Scientist: The target is a nuclear transport factor 2 family protein from Alphaproteobacteria: MLAIETLKRALEGRDNRALSEFYADDATLIVMSKDSPPRSPRTISGRTAISAYYDEVCRRDMKHELVAGVADDSHLAFTEACAYPDGTRVFCSAMAELLEGKIKRQTNVQVWDA

The starting design is an 89-residue minibinder: GKSILERFDEFMASANPSEEDIKKLKSLLEEVIEELKKGGLSEEEIEKAKEYGKTLVEGMEKNDPGVFEEMPYASHQLSKLLRKAERNQ

A model of the two together, with the target as the first chain:
């Protein structure tokens, strides 16, 4: 069972190792954002690539807040508010499927501030 | 025709890390800088725009999942500067 409190600590603490441990070896993370719209989404396949993604995200000088999260044995959903030092904000909504307590597939939708 | 902002945003939403698209980005960034000057942005803003452009080019050249996350902020900032330039005109 994936614990929301553990996820919250990893996100807000910018703990890239803990974040990558939530994912199955063959997990898929799909990110839709300004430059990866639905017609051309960013797909990150496998825990190694997802770990590299979180290595970069956690090095950013930005704050992360897990705003809300729900989970059961098969699903995880959470929202995250992020802010750069210059006040630029990004809001992310994430939906994930779980298999044996690990994220197997996750889709993120991000909205960047104006 | 399409504005520089529209062309930049459309390019970034569809670009691939290929030799051809890297060349297109470099050329488009030259047009972006000229548009910012035309819109009266400050020397400081133009120098930051050049830094953001360098980040985008380096990101495409490296073709590395981690570097892609540096690119979204740079892309966002350039679009924001282009919107400012359009408002000034």
């Amino acid at each position: 069972m994936l614990a929301i409190e553990t996820l919250k600590r990893a996100l807000e603490g910018r703990d890239n190792r803990a974040l990558s441990e939530f994912y199955a070896d063959d997990a898929t993370l799909i990110v839709m954002s300004k430059d990866s719209p639905p017609r051309s989404p960013r797909t990150i396949s496998g825990r190694t690539a997802i770990s590299a993604y979180y290595d970069e995200v956690c090095r950013r000088d930005m704050k992360h807040e897990l705003v809300a999260g729900v989970a059961d044995d098969s699903h995880l959903a959470f929202t995250e508010a992020c802010a750069y030092p210059d006040g630029t904000r990004v809001f992310c909504s994430a939906m994930a499927e779980l298999l044996e307590g690990k994220i197997k597939r996750q889709t993120n939708v991000q909205v960047w501030d104006a | 025709g399409k504005s520089i902002l529209e062309r930049f945003d459309e390019f970034m939403a569809s670009a691939n890390p290929s030799e051809e698209d890297i060349k297109k980005l470099k050329s488009l960034l030259e047009e972006v800088i000229e548009e910012l000057k035309k819109g009266g942005l400050s020397e400081e803003e133009i120098e930051k725009a050049k830094e953001y452009g360098k980040t985008l080019v380096e990101g495409m050249e490296k073709n590395d999942p981690g570097v892609f996350e540096e690119m979204p902020y740079a892309s966002h900032q350039l679009s924001k500067l282009l919107r400012k330039a359009e408002r000034n005109q």

Where do they meet?

Colleague: Mostly along the binder's fourth helix. Its F68 and E69 touch target R42, with E69 also reaching target E56, V57 and R60, while its P72, Y73 and H76 gather around target W112. The first helix meets the target loop bearing K34, D35 and P37. Structures and outcomes are computed rather than measured, each effect resting on a prediction model's assessment of the interface.

Scientist: For binding, is the binder mutant D9E+E69Y an upgrade or a downgrade?

Colleague: A predicted downgrade. Binder E9 keeps the salt bridge to target K34. Y69 lies against target Y53, V57, R60 and M62 but gives up the bridge to R42, a plausible cost. The starting sequence remains the working design.

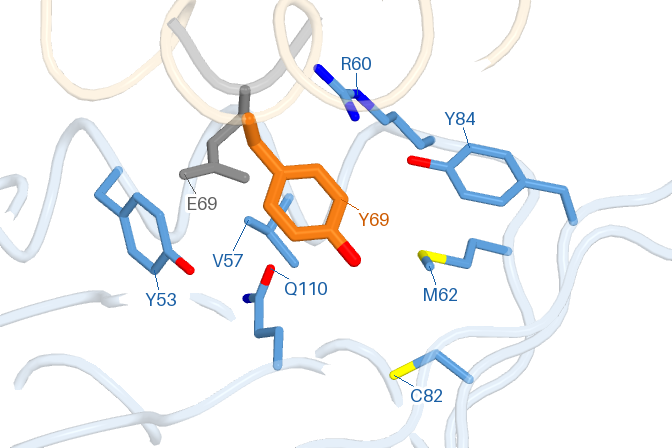
E69Y, with the old side chain gray, the new one orange, and target residues including Y53, V57, R60 and M62 blue. The close-ups each come from a single predicted structure, whose polar contacts are dashed; a bond that most other predictions lack is treated as absent in the text.

Scientist: Would F68Y hurt the binder's grip?

Colleague: No, predicted binding holds about steady. The ring loses its contact with target R42, which suggests that contact contributes little here. The working design keeps F68.

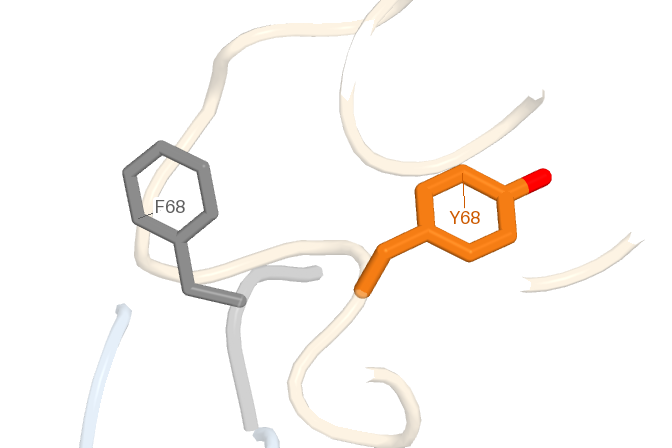
F68Y, with the old binder laid onto the new pose and no target residue near enough to draw.

Scientist: Would E69L make the binder better?

Colleague: Probably not; it looks far worse, with no reliable placement on the target. Leucine cannot replace glutamate's salt bridge to target R42, and hydrophobicity alone seems not to compensate.

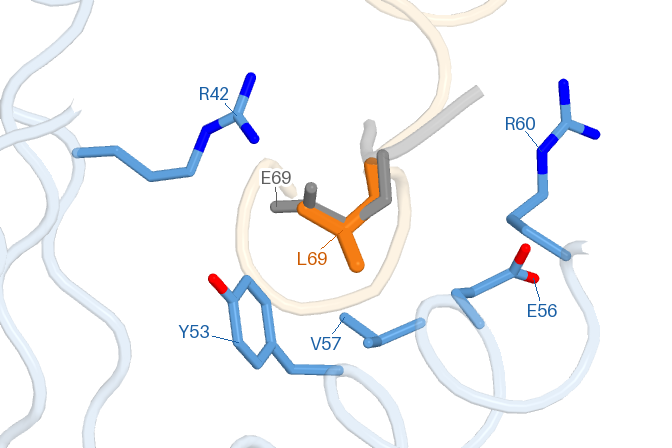
E69L beside target R42, Y53, E56, V57 and R60.

Scientist: Is E70I+Q77F an upgrade or a downgrade?

Colleague: A large predicted downgrade. Binder E70 sits near the like-charged target E56, and Q77 only grazes target D86 and T88, so the old contacts hardly explain it. Hydrophobic groups may suit those polar surroundings poorly, but the new arrangement is uncertain.

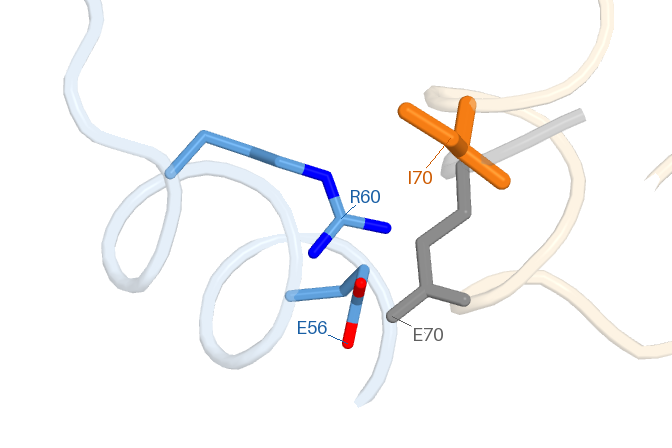
E70I beside target E56 and R60.

Scientist: Would D9S+E70D+Y73F+S75T hurt the grip?

Colleague: Yes, it is expected to weaken binding, and no clear pose emerges. The binder loses the charge that pairs with target K34 and the hydroxyl that bonds to target D86. Either could matter, but the four mutations cannot be separated.

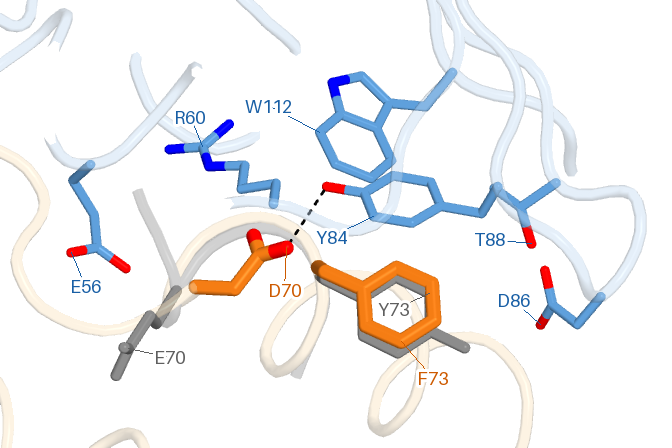
Y73F and E70D with target E56, R60, Y84, D86 and W112.

Scientist: Would E69P make the binder better?

Colleague: Probably, yes, and it becomes the working design. Proline rests on target Y53, E56 and V57 and keeps the backbone hydrogen bond to R60. The binder shifts, bringing its P65 onto target I44 and its F68 onto target I44 and Y53. That packing may outweigh the lost salt bridges to target R42 and K34.

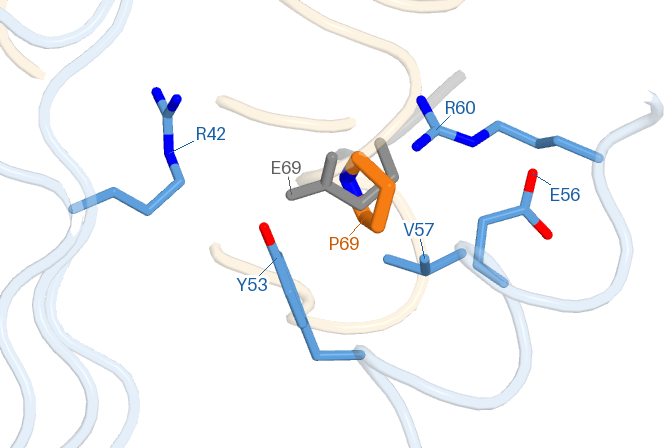
E69P among target R42, Y53, E56, V57 and R60.

Scientist: From there, is P17A+F68Y+Y73R+K80T an upgrade or a downgrade?

Colleague: A steep downgrade in the prediction, which cannot place the binder reliably. Binder P17 and K80 are peripheral, whereas Y73 lies against target Y84 and W112 and bonds to D86. Losing that ring is a likely cause, though not isolated here.

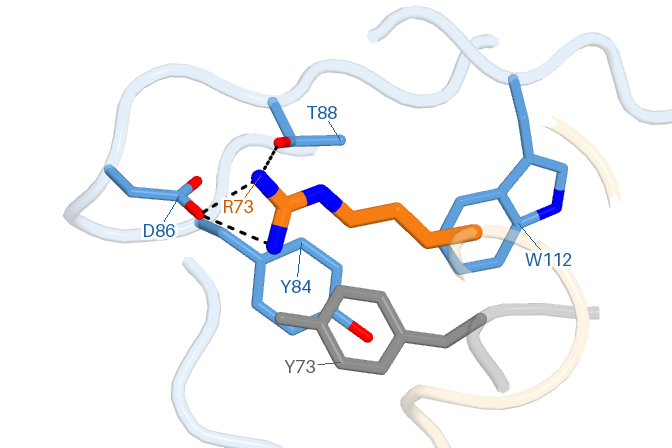
Y73R near target Y84, D86, T88 and W112.

Scientist: Would P17S+P72A hurt the grip?

Colleague: No, it is predicted to improve it, and both mutations join the working design. Binder A72 still touches target W112, while S17 makes no lasting contact. Binder D9 and A13 regain target K34 and P37, and binder S75 bonds to target D35, though the backbone bond to target R60 goes. Alanine may let the fourth helix settle better than proline does.

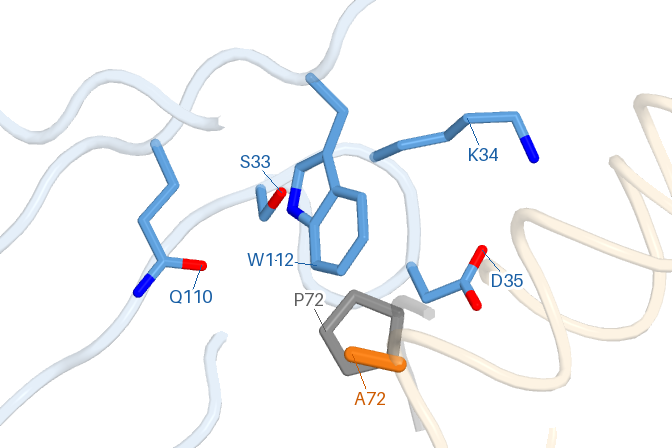
P72A beside target S33, K34, D35, Q110 and W112.

Scientist: Would T55S+F68Y+P69E+Q77N make the binder better?

Colleague: Probably, yes; all four carry forward. The restored E69 has a different role now, hydrogen bonding to target Y84, leaning on V57, R60 and W112, and making a backbone bond with E56. Binder E70 trades its repulsion with target E56 for a backbone bond and a salt bridge to target R60. Binder Y68 keeps phenylalanine's partners, and S55 and N77 make little or no contact. The polar network may explain the gain, but no single mutation can claim it.

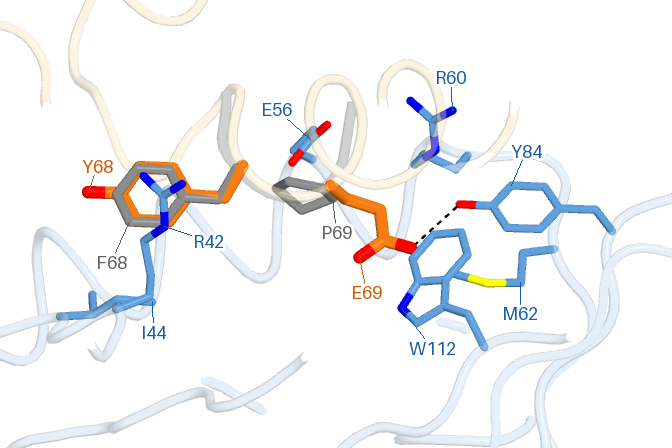
P69E and F68Y with target R42, I44, E56, R60, Y84 and W112.

Scientist: Is D64A+A72T+H76N+R83W an upgrade or a downgrade?

Colleague: A large computed downgrade, without a dependable pose. Binder A72 and H76 both touch target W112, and the histidine also bonds to the backbone of target D113. Branched threonine and a lost ring could disturb that fit, though the other mutations may contribute.

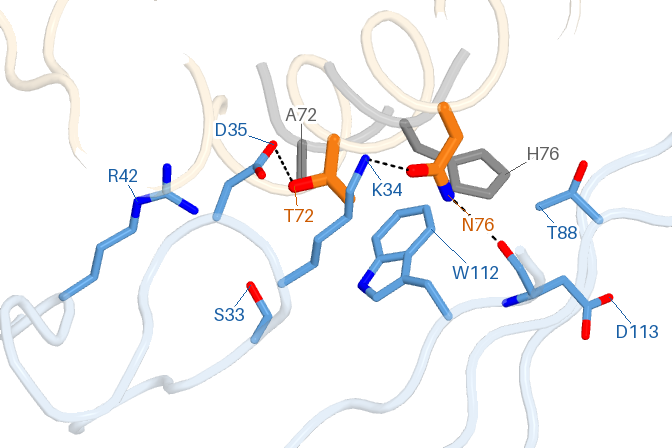
H76N and A72T near target K34, D35, W112 and D113.

Scientist: Would A15I+K54E+N63D+E69F hurt the grip?

Colleague: Yes, predicted binding weakens sharply. Of these positions, only 69 holds a steady contact. Phenylalanine meets target V57, M62, Y84 and W112 but cannot hydrogen bond to Y84, and binder E70 again sits close to negative target E56. Packing seems a poor substitute for the polar network.

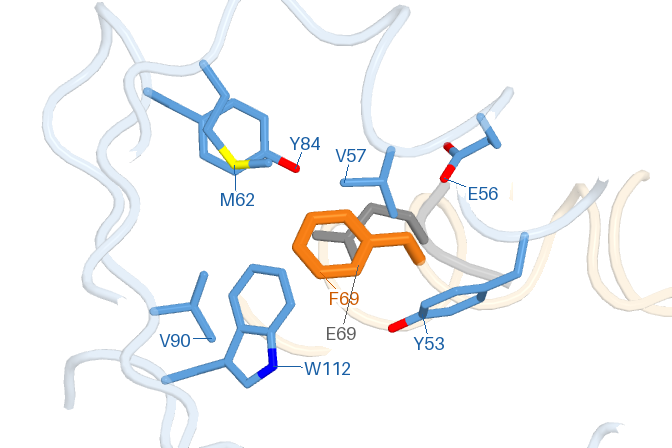
E69F among target E56, V57, M62, Y84 and W112.

Scientist: Would E69Y+Y73T make the binder better?

Colleague: Probably not; it looks far worse. Binder Y69 packs but loses glutamate's hydrogen bonds. T73 bonds to target Y84, yet lacks the ring's contact with target W112 and its bond to D86. The salt bridge from binder E70 to target R60 also disappears. Either mutation could be responsible.

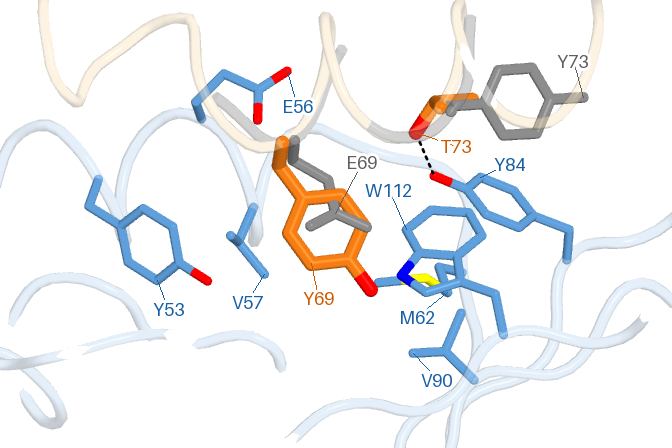
E69Y and Y73T with target V57, M62, Y84 and W112.

Scientist: Is M12R+Y73H an upgrade or a downgrade?

Colleague: A large predicted downgrade. Binder R12 pairs with target D35 but approaches positive K34. H73 still touches target Y84 and W112 but misses D86. Binder E69 switches hydrogen bonds from target Y84 to Y53 and Q110, and binder E70 loses its salt bridge. The new bonds apparently do not repay those losses.

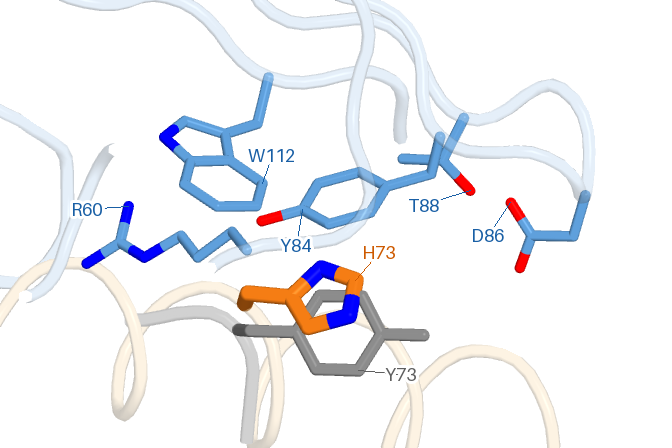
Y73H beside target R60, Y84, D86, T88 and W112.

Scientist: Would Y68W hurt the grip?

Colleague: Yes, modelled binding weakens. Tryptophan keeps target R42 and I44 and adds a backbone bond to E56, but leaves Y53. Binder P65 loses target A49, and binder E69 loses target Y84 and W112, suggesting the larger ring displaces its neighbors.

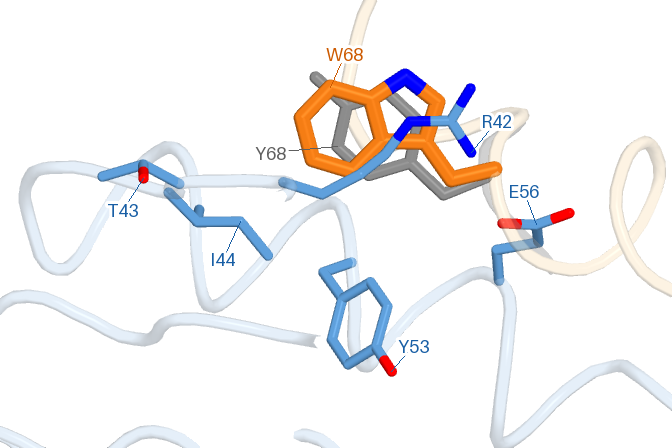
Y68W with target R42, T43, I44, Y53 and E56.

Scientist: Would G66L+R83N make the binder better?

Colleague: Probably not; it looks much worse. Leucine reaches target A52, but binder E69 loses its backbone bond to target E56, and binder E70 approaches that same negative charge. Binder R83 only brushes target A114 to begin with. The loop may need glycine's flexibility or small size, though the pair leaves that unproven.

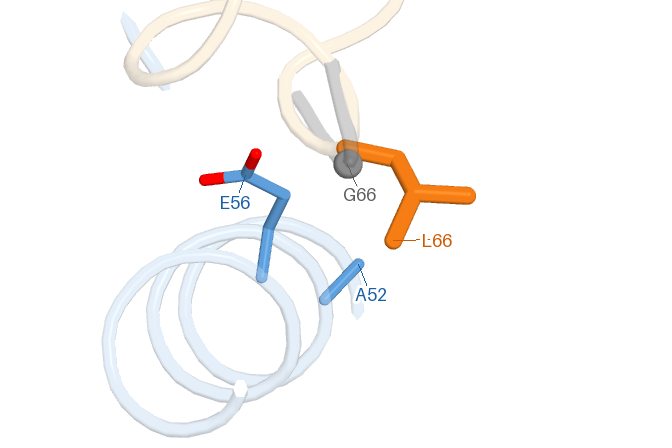
G66L beside target A52 and E56.

Scientist: Is M12Y+D64M+Y68I+A72M an upgrade or a downgrade?

Colleague: A severe predicted downgrade, with the placement unresolved. Isoleucine removes the ring lying on target R42, I44 and Y53, and methionine may crowd target W112. Neither is isolated as the cause.

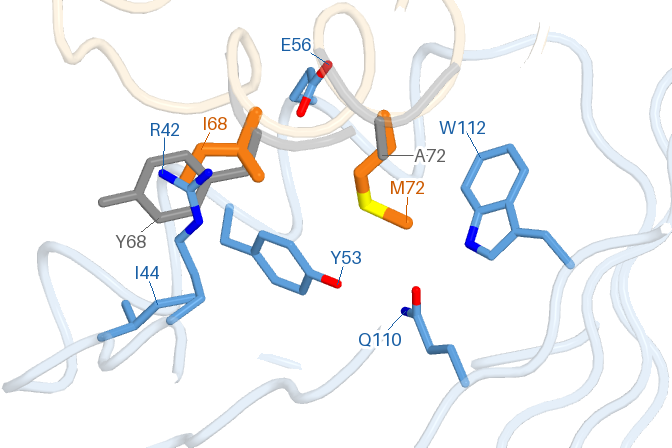
Y68I and A72M laid onto the earlier design's pose, near target R42, I44, Y53 and W112.

Scientist: Would Y73R alone hurt the grip?

Colleague: Yes, predicted binding falls sharply, and no convincing pose remains. Arginine could in principle pair with target D86, but the site seems to need both tyrosine's ring against target Y84 and W112 and its hydroxyl for D86.

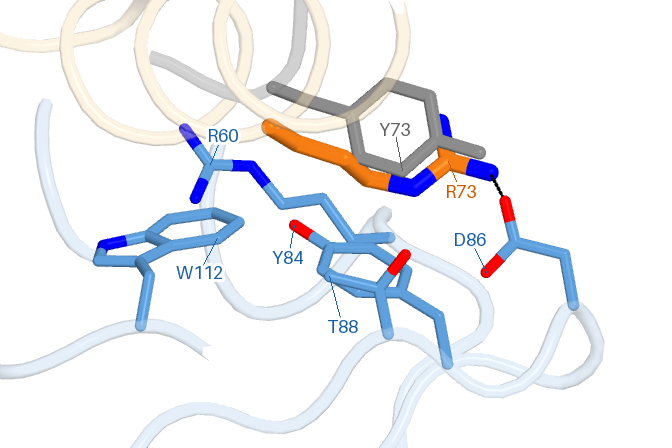
Y73R with target R60, Y84, D86, T88 and W112.

Scientist: Which design comes out best overall?

Colleague: The one carrying P17S+T55S+F68Y+P72A+Q77N, with position 69 back at glutamate: GKSILERFDEFMASANSSEEDIKKLKSLLEEVIEELKKGGLSEEEIEKAKEYGKSLVEGMEKNDPGVYEEMAYASHNLSKLLRKAERNQ

It is predicted to bind far better than the start, with a confidently modelled interface.

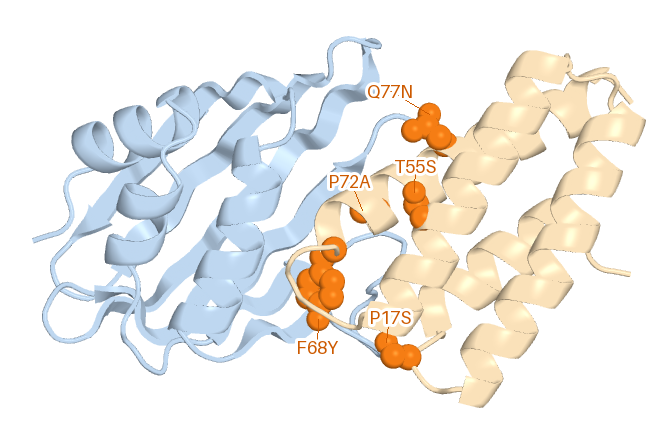
The final complex, with the target pale blue, the binder pale orange, and side chains that differ from the start as orange spheres.

Scientist: So what does this target want from a binder?

Colleague: The predictions favor a fourth helix fitted around target W112, using a small A72, H76 and a tyrosine at 73 that also bonds to target D86. Position 68 suits phenylalanine or tyrosine against target I44 and Y53, alongside binder P65. Proline at 69 helps in the starting context, but the best design uses E69 and E70 to engage target Y84 and R60. Binder D9, M12, A13, S75 and S79 hold the target's K34, D35 and P37.

The predictions argue against leucine or aromatics at binder position 69, tryptophan at 68 and replacing Y73. More tentatively, since those mutations come in groups, they also disfavor added bulk at 66 or 72.